# Substitutions in an antibody Fv against a RelE/StbE family toxin

The target is a type II toxin-antitoxin system mRNA interferase toxin of the RelE/StbE family.

Target sequence (residues unprefixed): MKMRYKERYTKLFLKDVKVIKKDKVLLDRLNKKIDQILENPEHYPPKRYELKGKRSAHVGSYVILFEVVGEIVIFYRYRHHDHVYK

Starting Fv (heavy chain H:, light chain L:, each numbered sequentially): VH: QVQLQQSGPRLVRPSQTLSLTCAISGDSIKSDGFYWSWIRQSPSRGLEWLGRTLVSSNVRNDYAVSVKSRITVNPDTSRNQFTLQLNSVTPEDTALYYCARSNRLSDSGFGPFDYWGQGTLVTVSS VL: QSALTQPASVSGSPGQSITISCTGTSSDDEDFDDVSWYQQHPDKAPKVLLYEVSERPSGVSSRFSGSKSGNTASLTISGLQAEDQADYHCSSAGPGFSLVFGGGTKLTVL

In silico complex, binder last:
Amino acid sequence: MKMRYKERYTKLFLKDVKVIKKDKVLLDRLNKKIDQILENPEHYPPKRYELKGKRSAHVGSYVILFEVVGEIVIFYRYRHHDHVYK
Amino acid sequence: QVQLQQSGPRLVRPSQTLSLTCAISGDSIKSDGFYWSWIRQSPSRGLEWLGRTLVSSNVRNDYAVSVKSRITVNPDTSRNQFTLQLNSVTPEDTALYYCARSNRLSDSGFGPFDYWGQGTLVTVSS
Amino acid sequence: QSALTQPASVSGSPGQSITISCTGTSSDDEDFDDVSWYQQHPDKAPKVLLYEVSERPSGVSSRFSGSKSGNTASLTISGLQAEDQADYHCSSAGPGFSLVFGGGTKLTVL
Repeated sequence: MKMRYKERYTKLFLKDVKVIKKDKVLLDRLNKKIDQILENPEHYPPKRYELKGKRSAHVGSYVILFEVVGEIVIFYRYRHHDHVYK
Repeated sequence: QVQLQQSGPRLVRPSQTLSLTCAISGDSIKSDGFYWSWIRQSPSRGLEWLGRTLVSSNVRNDYAVSVKSRITVNPDTSRNQFTLQLNSVTPEDTALYYCARSNRLSDSGFGPFDYWGQGTLVTVSS
Repeated sequence: QSALTQPASVSGSPGQSITISCTGTSSDDEDFDDVSWYQQHPDKAPKVLLYEVSERPSGVSSRFSGSKSGNTASLTISGLQAEDQADYHCSSAGPGFSLVFGGGTKLTVL
């Protein structure tokens, strides 16, 4: 049986998402990508250096930064790819 | 505008299954941005969250520990509704039952319940 | 357990300010940043007043304000009016992706 992950969102992630709160197309894409991540979060290669332990996934011009902690996926950031490491 | 209309029987015998339906208008249960919950209210326990469903590429459900062994929440995308089934009821399941919506992208997915059904009082008695 | 503690009743006179508390358990350091408040008139479903401690949805009067300190959240109603007479409930996430509500507070406007 495939493990079912639970989602948690950091305050920074929720703040990032508020900037697109009126863009229904982007919100739909974000929600669908979250589902894909939760189905197999370890599909995404782990990051190195300052982001060690974290993983990323692209959704259009944006990047989702997340981490797998046990049975929980913690979503840290939702940033345009030009600003992911700032 | 979003509206949640509840239906189901008001009297259930002990040991039977309590079944309620929440019909959604003005929104789609297939939109993957919202959780759809069942909440009940009684004088002795106040408001109790029972469980929720999120319909996306897969259906995802969460249930309160207190009822997890007895509860099922089923979405019905063809009818734009979702149901509560609570097995093996006792008189302690007597309550006013509500359905409600919350935003998925919120702390714990339990952002405010912004739309509620009208409530269904279910009495469990012999 | 994990129930949220609210006073059973509070009262105030028109024009006054009142505060209703909502306290989580001291043994649980849950993120008490997700507190919501609901107003419920008799025979009606609850209606959200505040979420994320202090955020007000569109259409909710600024007479309703929220704050927290530690694991105690507070709802303040200023300029109390007769129609504020209702039950008030707080909620917060509980352990294991659960939601908990307080026992509720009956507000009487005298």

All structures and outcomes here are computed predictions, untested by experiment.

## Trial 1: H:p.Ser106Leu

Compared with the starting Fv, the initial working design, H:p.Ser106Leu is predicted to bind far worse. In CDR-H3, the serine only grazes target Tyr9 and Leu14, and leucine merely brushes Lys21. Neighboring loop residues gain contacts, but H:Arg60 and L:Asp33 lose their packing against Arg4 and Lys11, respectively. A small polar residue may suit this loop better than a hydrophobic one.

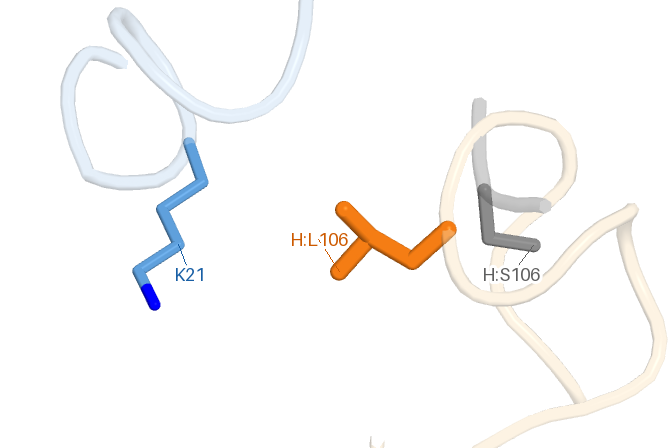
H:p.Ser106Leu beside target Lys21, with the old binder laid onto the new pose, the old side chain gray, the new one orange and the target blue. Here and below, any dashes link polar atoms that lie close in one sampled model; the discussion ignores those that don't recur across predictions.

## Trial 2: H:p.Arg104Tyr

When H:p.Arg104Tyr is introduced, the modelled complex is far weaker. This CDR-H3 arginine forms salt bridges with Glu7 on a target strand and Asp35 on a helix. The tyrosine variant cannot be placed reliably, plausibly because a neutral ring cannot replace that charge pairing.

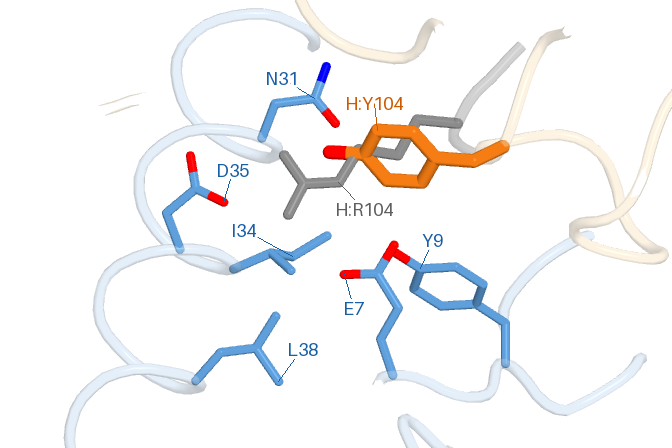
H:p.Arg104Tyr laid onto the earlier pose, near target Glu7, Tyr9 and Asp35.

## Trial 3: H:p.Ser106Trp

H:p.Ser106Trp is predicted to reduce affinity. Unlike serine, tryptophan rests against Lys21, while H:Arg104 gains a hydrogen bond to Tyr9 and H:Leu105 reaches Leu30. These added contacts do not explain the decline. Since tryptophan costs less than leucine, bulk alone cannot explain it either.

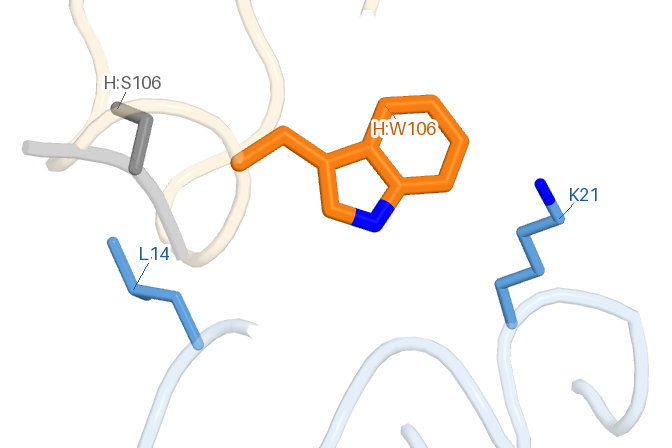
H:p.Ser106Trp with target Leu14 and Lys21.

## Trial 4: L:p.Phe97Arg

For the binder carrying L:p.Phe97Arg, computed association is disfavored relative to the working design. The CDR-L3 phenylalanine lies against Lys6, Arg8 and Ile72. Arginine keeps only the Lys6 packing and pairs with Glu7, which loses its salt bridge to H:Arg104. The substitution appears to sacrifice aromatic packing merely to give Glu7 a different partner.

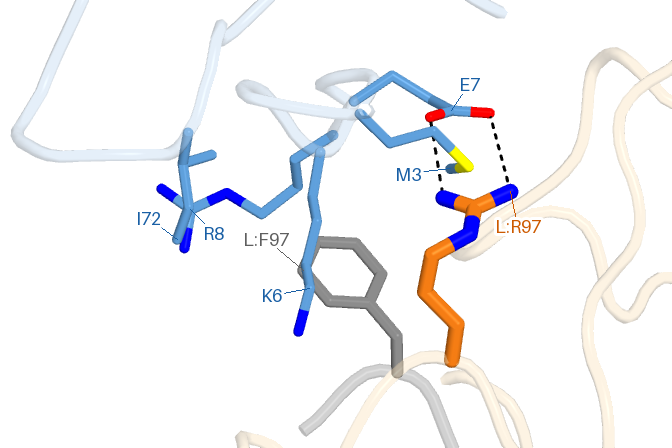
L:p.Phe97Arg among target Lys6, Glu7, Arg8 and Ile72.

## Trial 5: H:p.Asn61Thr

Against the working design, H:p.Asn61Thr is predicted to be about equivalent. The CDR-H2 asparagine makes glancing contact with Arg4 and Lys6, and threonine with Lys6 alone. Neither side chain seems to contribute much, and asparagine stays.

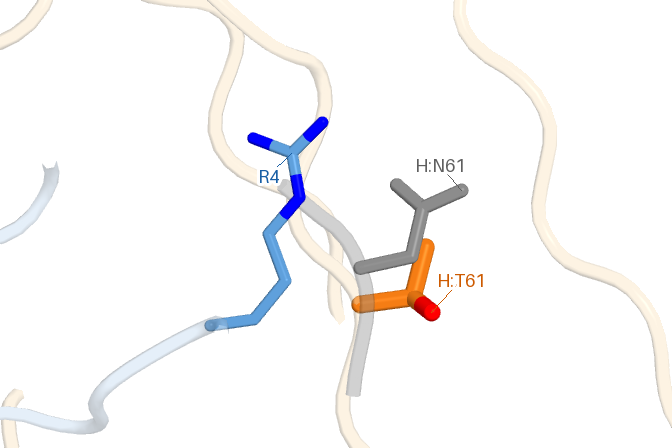
H:p.Asn61Thr near target Arg4.

## Trial 6: H:p.Arg104Glu

With H:p.Arg104Glu, the complex is expected to be far weaker. Glutamate puts a negative charge where arginine pairs with the carboxylates of Glu7 and Asp35. Repulsion is a reasonable inference, although the variant yields no dependable pose in which to check it.

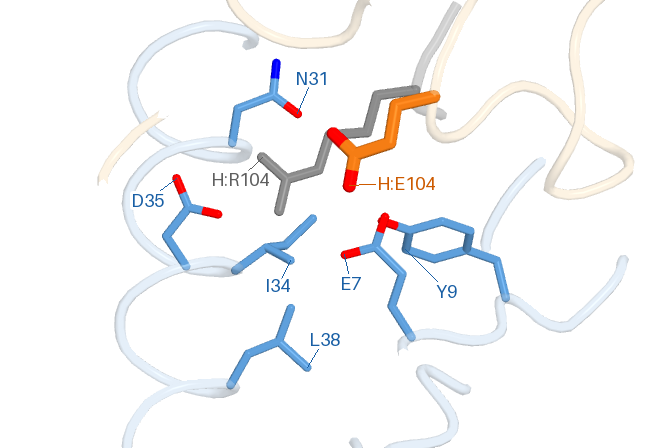
H:p.Arg104Glu laid onto the earlier pose, near target Glu7, Asn31 and Asp35.

## Trial 7: H:p.Arg104Lys

The prediction classes H:p.Arg104Lys as affinity-reducing. Lysine keeps the Asp35 salt bridge, packs against Asn31 and hydrogen-bonds to its side chain and backbone, but does not pair with Glu7. The H:Asp62 bridge to Lys6 and the L:Phe97 contact with Arg8 also disappear. Positive charge seems to do part of the job, while arginine's longer reach and broad guanidinium group may let it engage both acids.

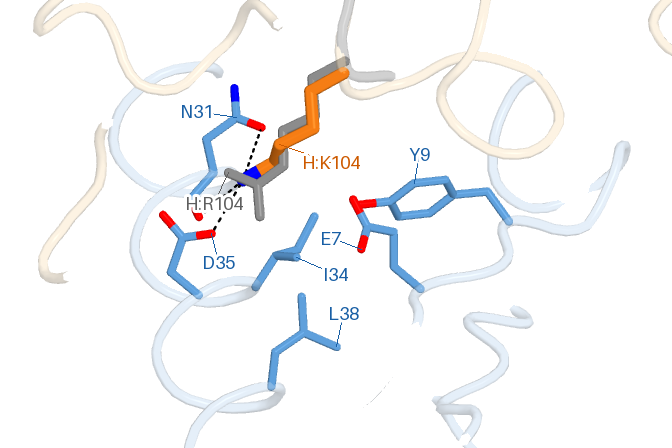
H:p.Arg104Lys with target Glu7, Asn31 and Asp35.

## Trial 8: H:p.Gly33Lys

For the Fv carrying H:p.Gly33Lys, predicted association is less favorable than for the working design. The CDR-H1 glycine hardly meets Asn31, whereas lysine forms a salt bridge with Asp28. Elsewhere, L:Asp33 loses its packing against Lys11. The new ion pair may not repay the cost of ordering a long side chain and giving up glycine's backbone freedom.

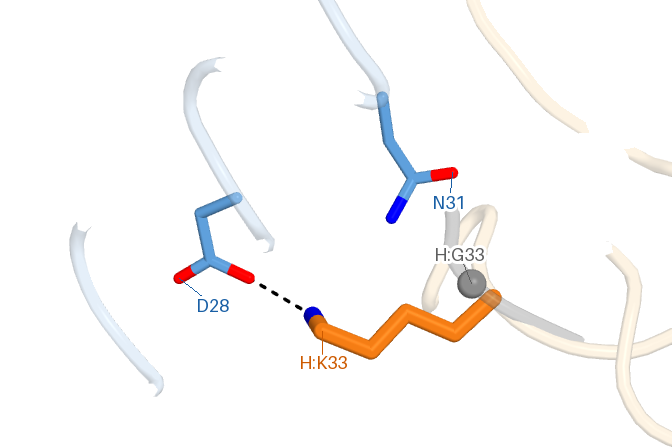
H:p.Gly33Lys beside target Asp28 and Asn31.

## Trial 9: H:p.Arg104Asn

Relative to the working design, H:p.Arg104Asn is computed to bind far worse. Asparagine can donate hydrogen bonds, but it is short and uncharged, so it probably cannot span Glu7 and Asp35 as arginine does. The variant's placement on the target is uncertain.

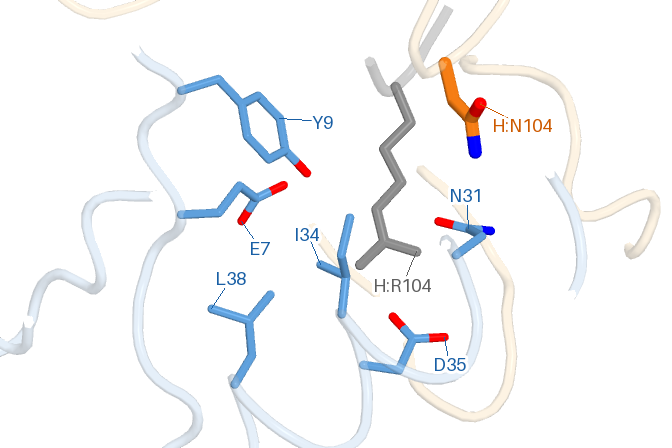
H:p.Arg104Asn with target Glu7, Tyr9 and Asp35.

## Trial 10: H:p.Arg104His

When H:p.Arg104His is introduced, the predicted complex is much weaker. Again no trustworthy pose emerges. Histidine is shorter than arginine and mostly neutral at physiological pH, which likely makes it a poor partner for Glu7 and Asp35.

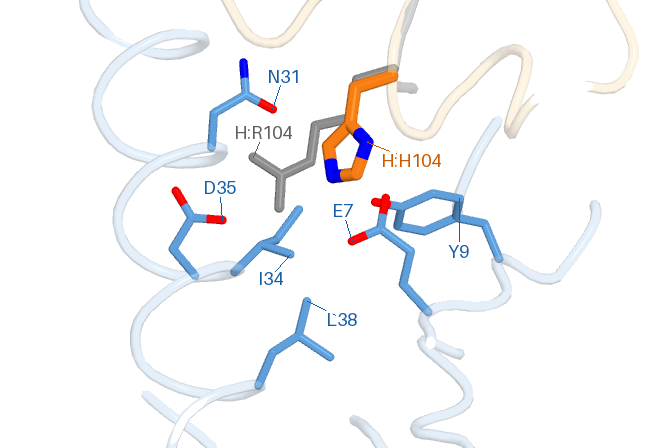
H:p.Arg104His laid onto the earlier pose, near target Glu7, Ile34 and Asp35.

## Trial 11: H:p.Asn58Asp

H:p.Asn58Asp is modelled as roughly affinity-neutral. In CDR-H2, asparagine's hydrogen bond to Glu39 gives way to a salt bridge between aspartate and Arg4. One polar contact apparently offsets the other, and the starting Fv remains the working design.

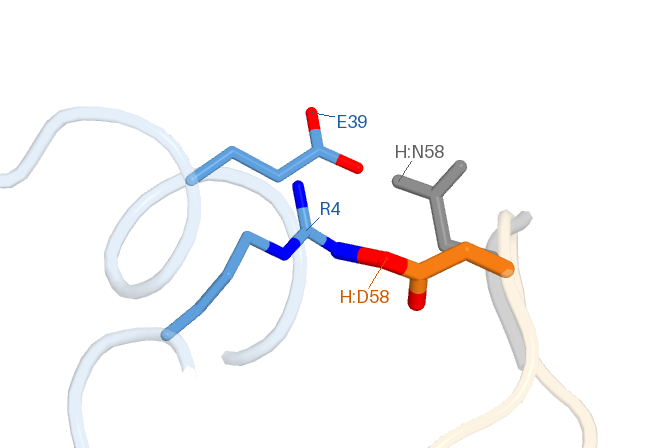
H:p.Asn58Asp with target Arg4 and Glu39.

## Trial 12: H:p.Asp32Ser

For the binder carrying H:p.Asp32Ser, predicted association is favored over the working design. The CDR-H1 aspartate pairs with target Lys32 but sits close to the acidic Asp28 and Asp35. Serine removes the charge and hydrogen-bonds to Asp28.

Contacts also shift elsewhere: the L:Gly96 backbone bonds to Lys6 and L:Phe97 meets Arg4, while the salt bridges from H:Arg60 to Glu7 and from H:Asp62 to Lys6 are lost. Relief of repulsion plausibly outweighs the lost ion pairs. The substitution joins the working design.

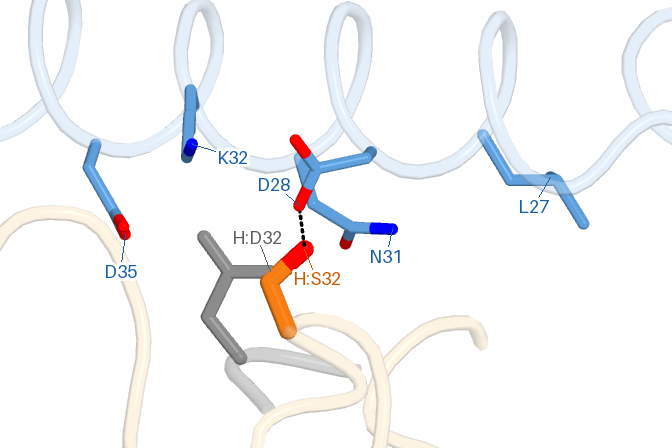
H:p.Asp32Ser among target Asp28, Asn31, Lys32 and Asp35.

## Trial 13: H:p.Asp107Ser

Compared with the updated working design, H:p.Asp107Ser is predicted to bind better. Both residues make the same main-chain hydrogen bond from CDR-H3 to the Tyr9 backbone, so the direct contact does not explain the gain. The benefit may be indirect: L:Glu52 gains a salt bridge with Lys11 and H:Arg52 no longer sits near the like-charged Arg4, although the L:Gly96 bond to Lys6 is lost. This serine is also carried forward.

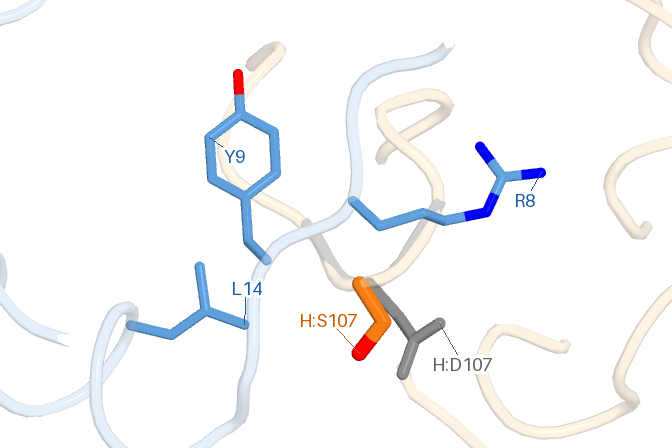
H:p.Asp107Ser beside target Arg8, Tyr9 and Leu14.

## Trial 14: H:p.Arg60Asn

Introducing H:p.Arg60Asn weakens the modelled complex. The CDR-H2 arginine lies near the positive Arg4, so a neutral asparagine that only skims that residue might seem preferable. Local charge therefore does not account for the result, though loss of the L:Glu52 bridge to Lys11 may contribute. Arginine stays.

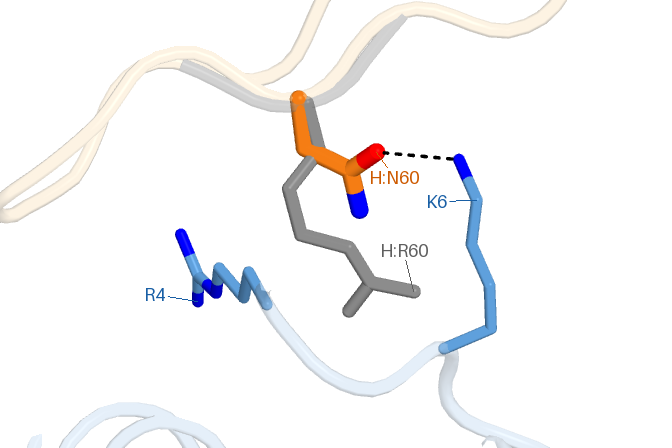
H:p.Arg60Asn near target Arg4, with the old binder laid onto the new pose.

## Trial 15: H:p.Ser106Val

H:p.Ser106Val is predicted to reduce affinity sharply. Serine lightly touches Tyr9 and Leu14, whereas valine finds no consistent partner, and the pose shifts. H:Ser32 loses its bond to Asp28 and H:Asp62 switches from Arg4 to Lys6, while H:Ser57 reaches Glu39 and H:Leu105 meets Val17. With leucine, tryptophan and valine all disfavored, serine may matter mainly for the shape of the loop.

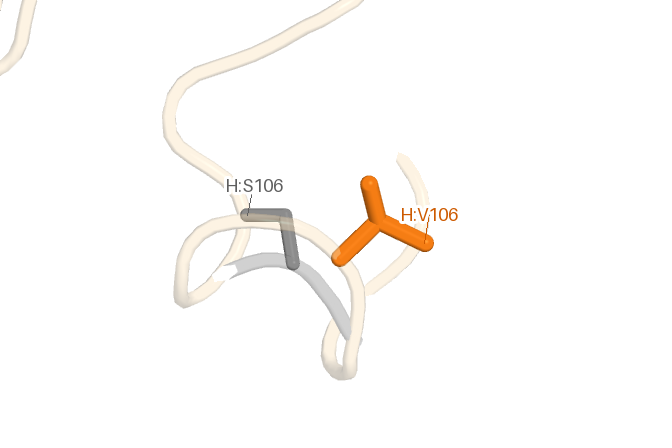
H:p.Ser106Val, with the old binder laid onto the new pose and no target residue close enough to draw.

## Trial 16: H:p.Leu105Phe

For the Fv carrying H:p.Leu105Phe, computed association is more favorable than for the working design. The CDR-H3 leucine packs only against Tyr9. Phenylalanine keeps that contact and extends to the helical residues Phe13, Leu14, Val17, Leu30, Asn31 and Ile34. Its broad ring appears to fill a largely hydrophobic patch that leucine leaves underused.

H:Ser32, H:Tyr35 and H:Ser56 also gain packing, although H:Arg104 loses a bond to the Asn31 backbone and L:Phe97 leaves Arg4 and Tyr5. The substitution is kept.

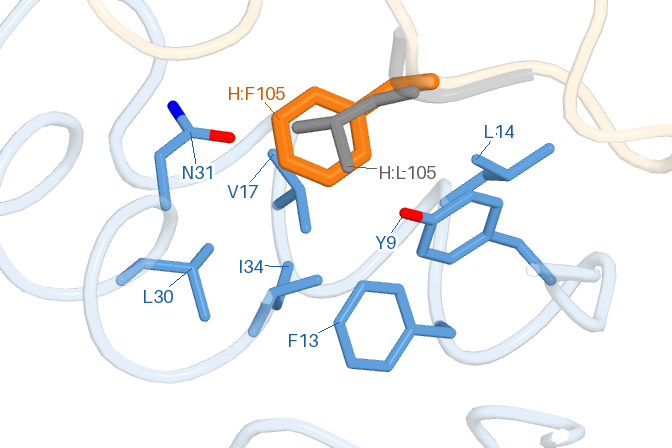
H:p.Leu105Phe among target Tyr9, Phe13, Leu14, Val17, Leu30, Asn31 and Ile34.

## Trial 17: H:p.Arg104Tyr

Against the working design that now includes H:Phe105, H:p.Arg104Tyr is again predicted to bind far worse. Tyrosine preserves arginine's hydrogen bond to Tyr9 and packing against Ile34, but loses the bridges to Glu7 and Asp35, the bond to Asn31 and the packing against Tyr9. H:Arg60 picks up Asp35 while giving up Leu38 and the Tyr5 backbone. Better packing next door apparently cannot replace the missing charge.

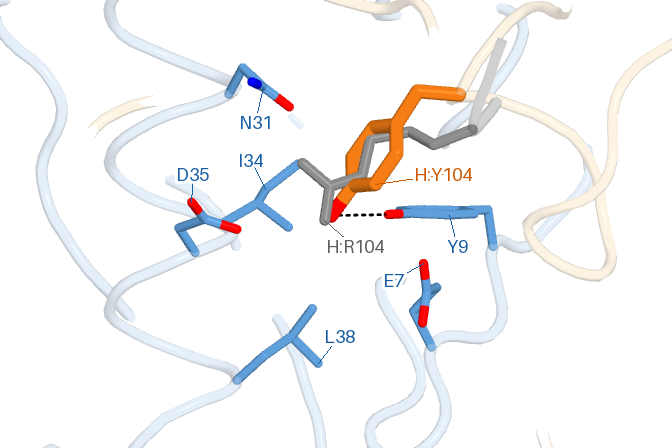
H:p.Arg104Tyr with target Glu7, Tyr9, Asn31, Ile34 and Asp35.

## The design carrying H:p.Asp32Ser/p.Asp107Ser/p.Leu105Phe

The best design of the series carries H:p.Asp32Ser/p.Asp107Ser/p.Leu105Phe. It is predicted to bind far better than the starting Fv, and its interface is modelled with confidence.

Final sequence: VH: QVQLQQSGPRLVRPSQTLSLTCAISGDSIKSSGFYWSWIRQSPSRGLEWLGRTLVSSNVRNDYAVSVKSRITVNPDTSRNQFTLQLNSVTPEDTALYYCARSNRFSSSGFGPFDYWGQGTLVTVSS VL: QSALTQPASVSGSPGQSITISCTGTSSDDEDFDDVSWYQQHPDKAPKVLLYEVSERPSGVSSRFSGSKSGNTASLTISGLQAEDQADYHCSSAGPGFSLVFGGGTKLTVL

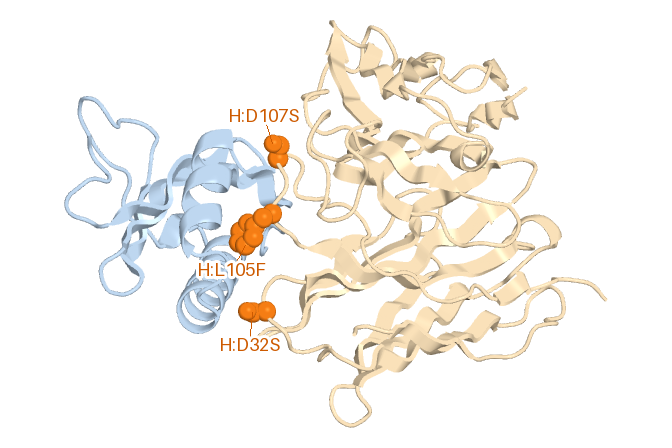
The whole final complex, with the target pale blue, the binder pale orange and the side chains of H:p.Asp32Ser/p.Asp107Ser/p.Leu105Phe as orange spheres.

## What this target wants from a binder

The predictions favor an interface centered on CDR-H3, with arginine at H:104 to span Glu7 and Asp35, and phenylalanine at H:105 to cover the hydrophobic surface between Tyr9 and the helices. They favor small, neutral, polar serine at H:106, at H:107, whose backbone pairs with Tyr9, and at H:32, facing Asp28.

Around this center, the models prefer to keep H:Gly33, H:Arg60 and the aromatic L:Phe97. The conservative substitutions tried at H:58 and H:61 make little difference. Supporting contacts at positions left unvaried include hydrogen bonds from H:Tyr35 to Glu7 and H:Ser56 to Asp35, and salt bridges from H:Asp62, L:Glu30 and L:Glu52 to Lys6, Arg8 and Lys11, respectively.

The predictions argue against replacing H:Arg104, even with lysine, against hydrophobic residues at H:106, and against aspartate at H:32 or H:107. They also caution against adding a salt bridge for its own sake, since those made by new side chains at H:33, H:58 and L:97 bring no predicted gain in affinity.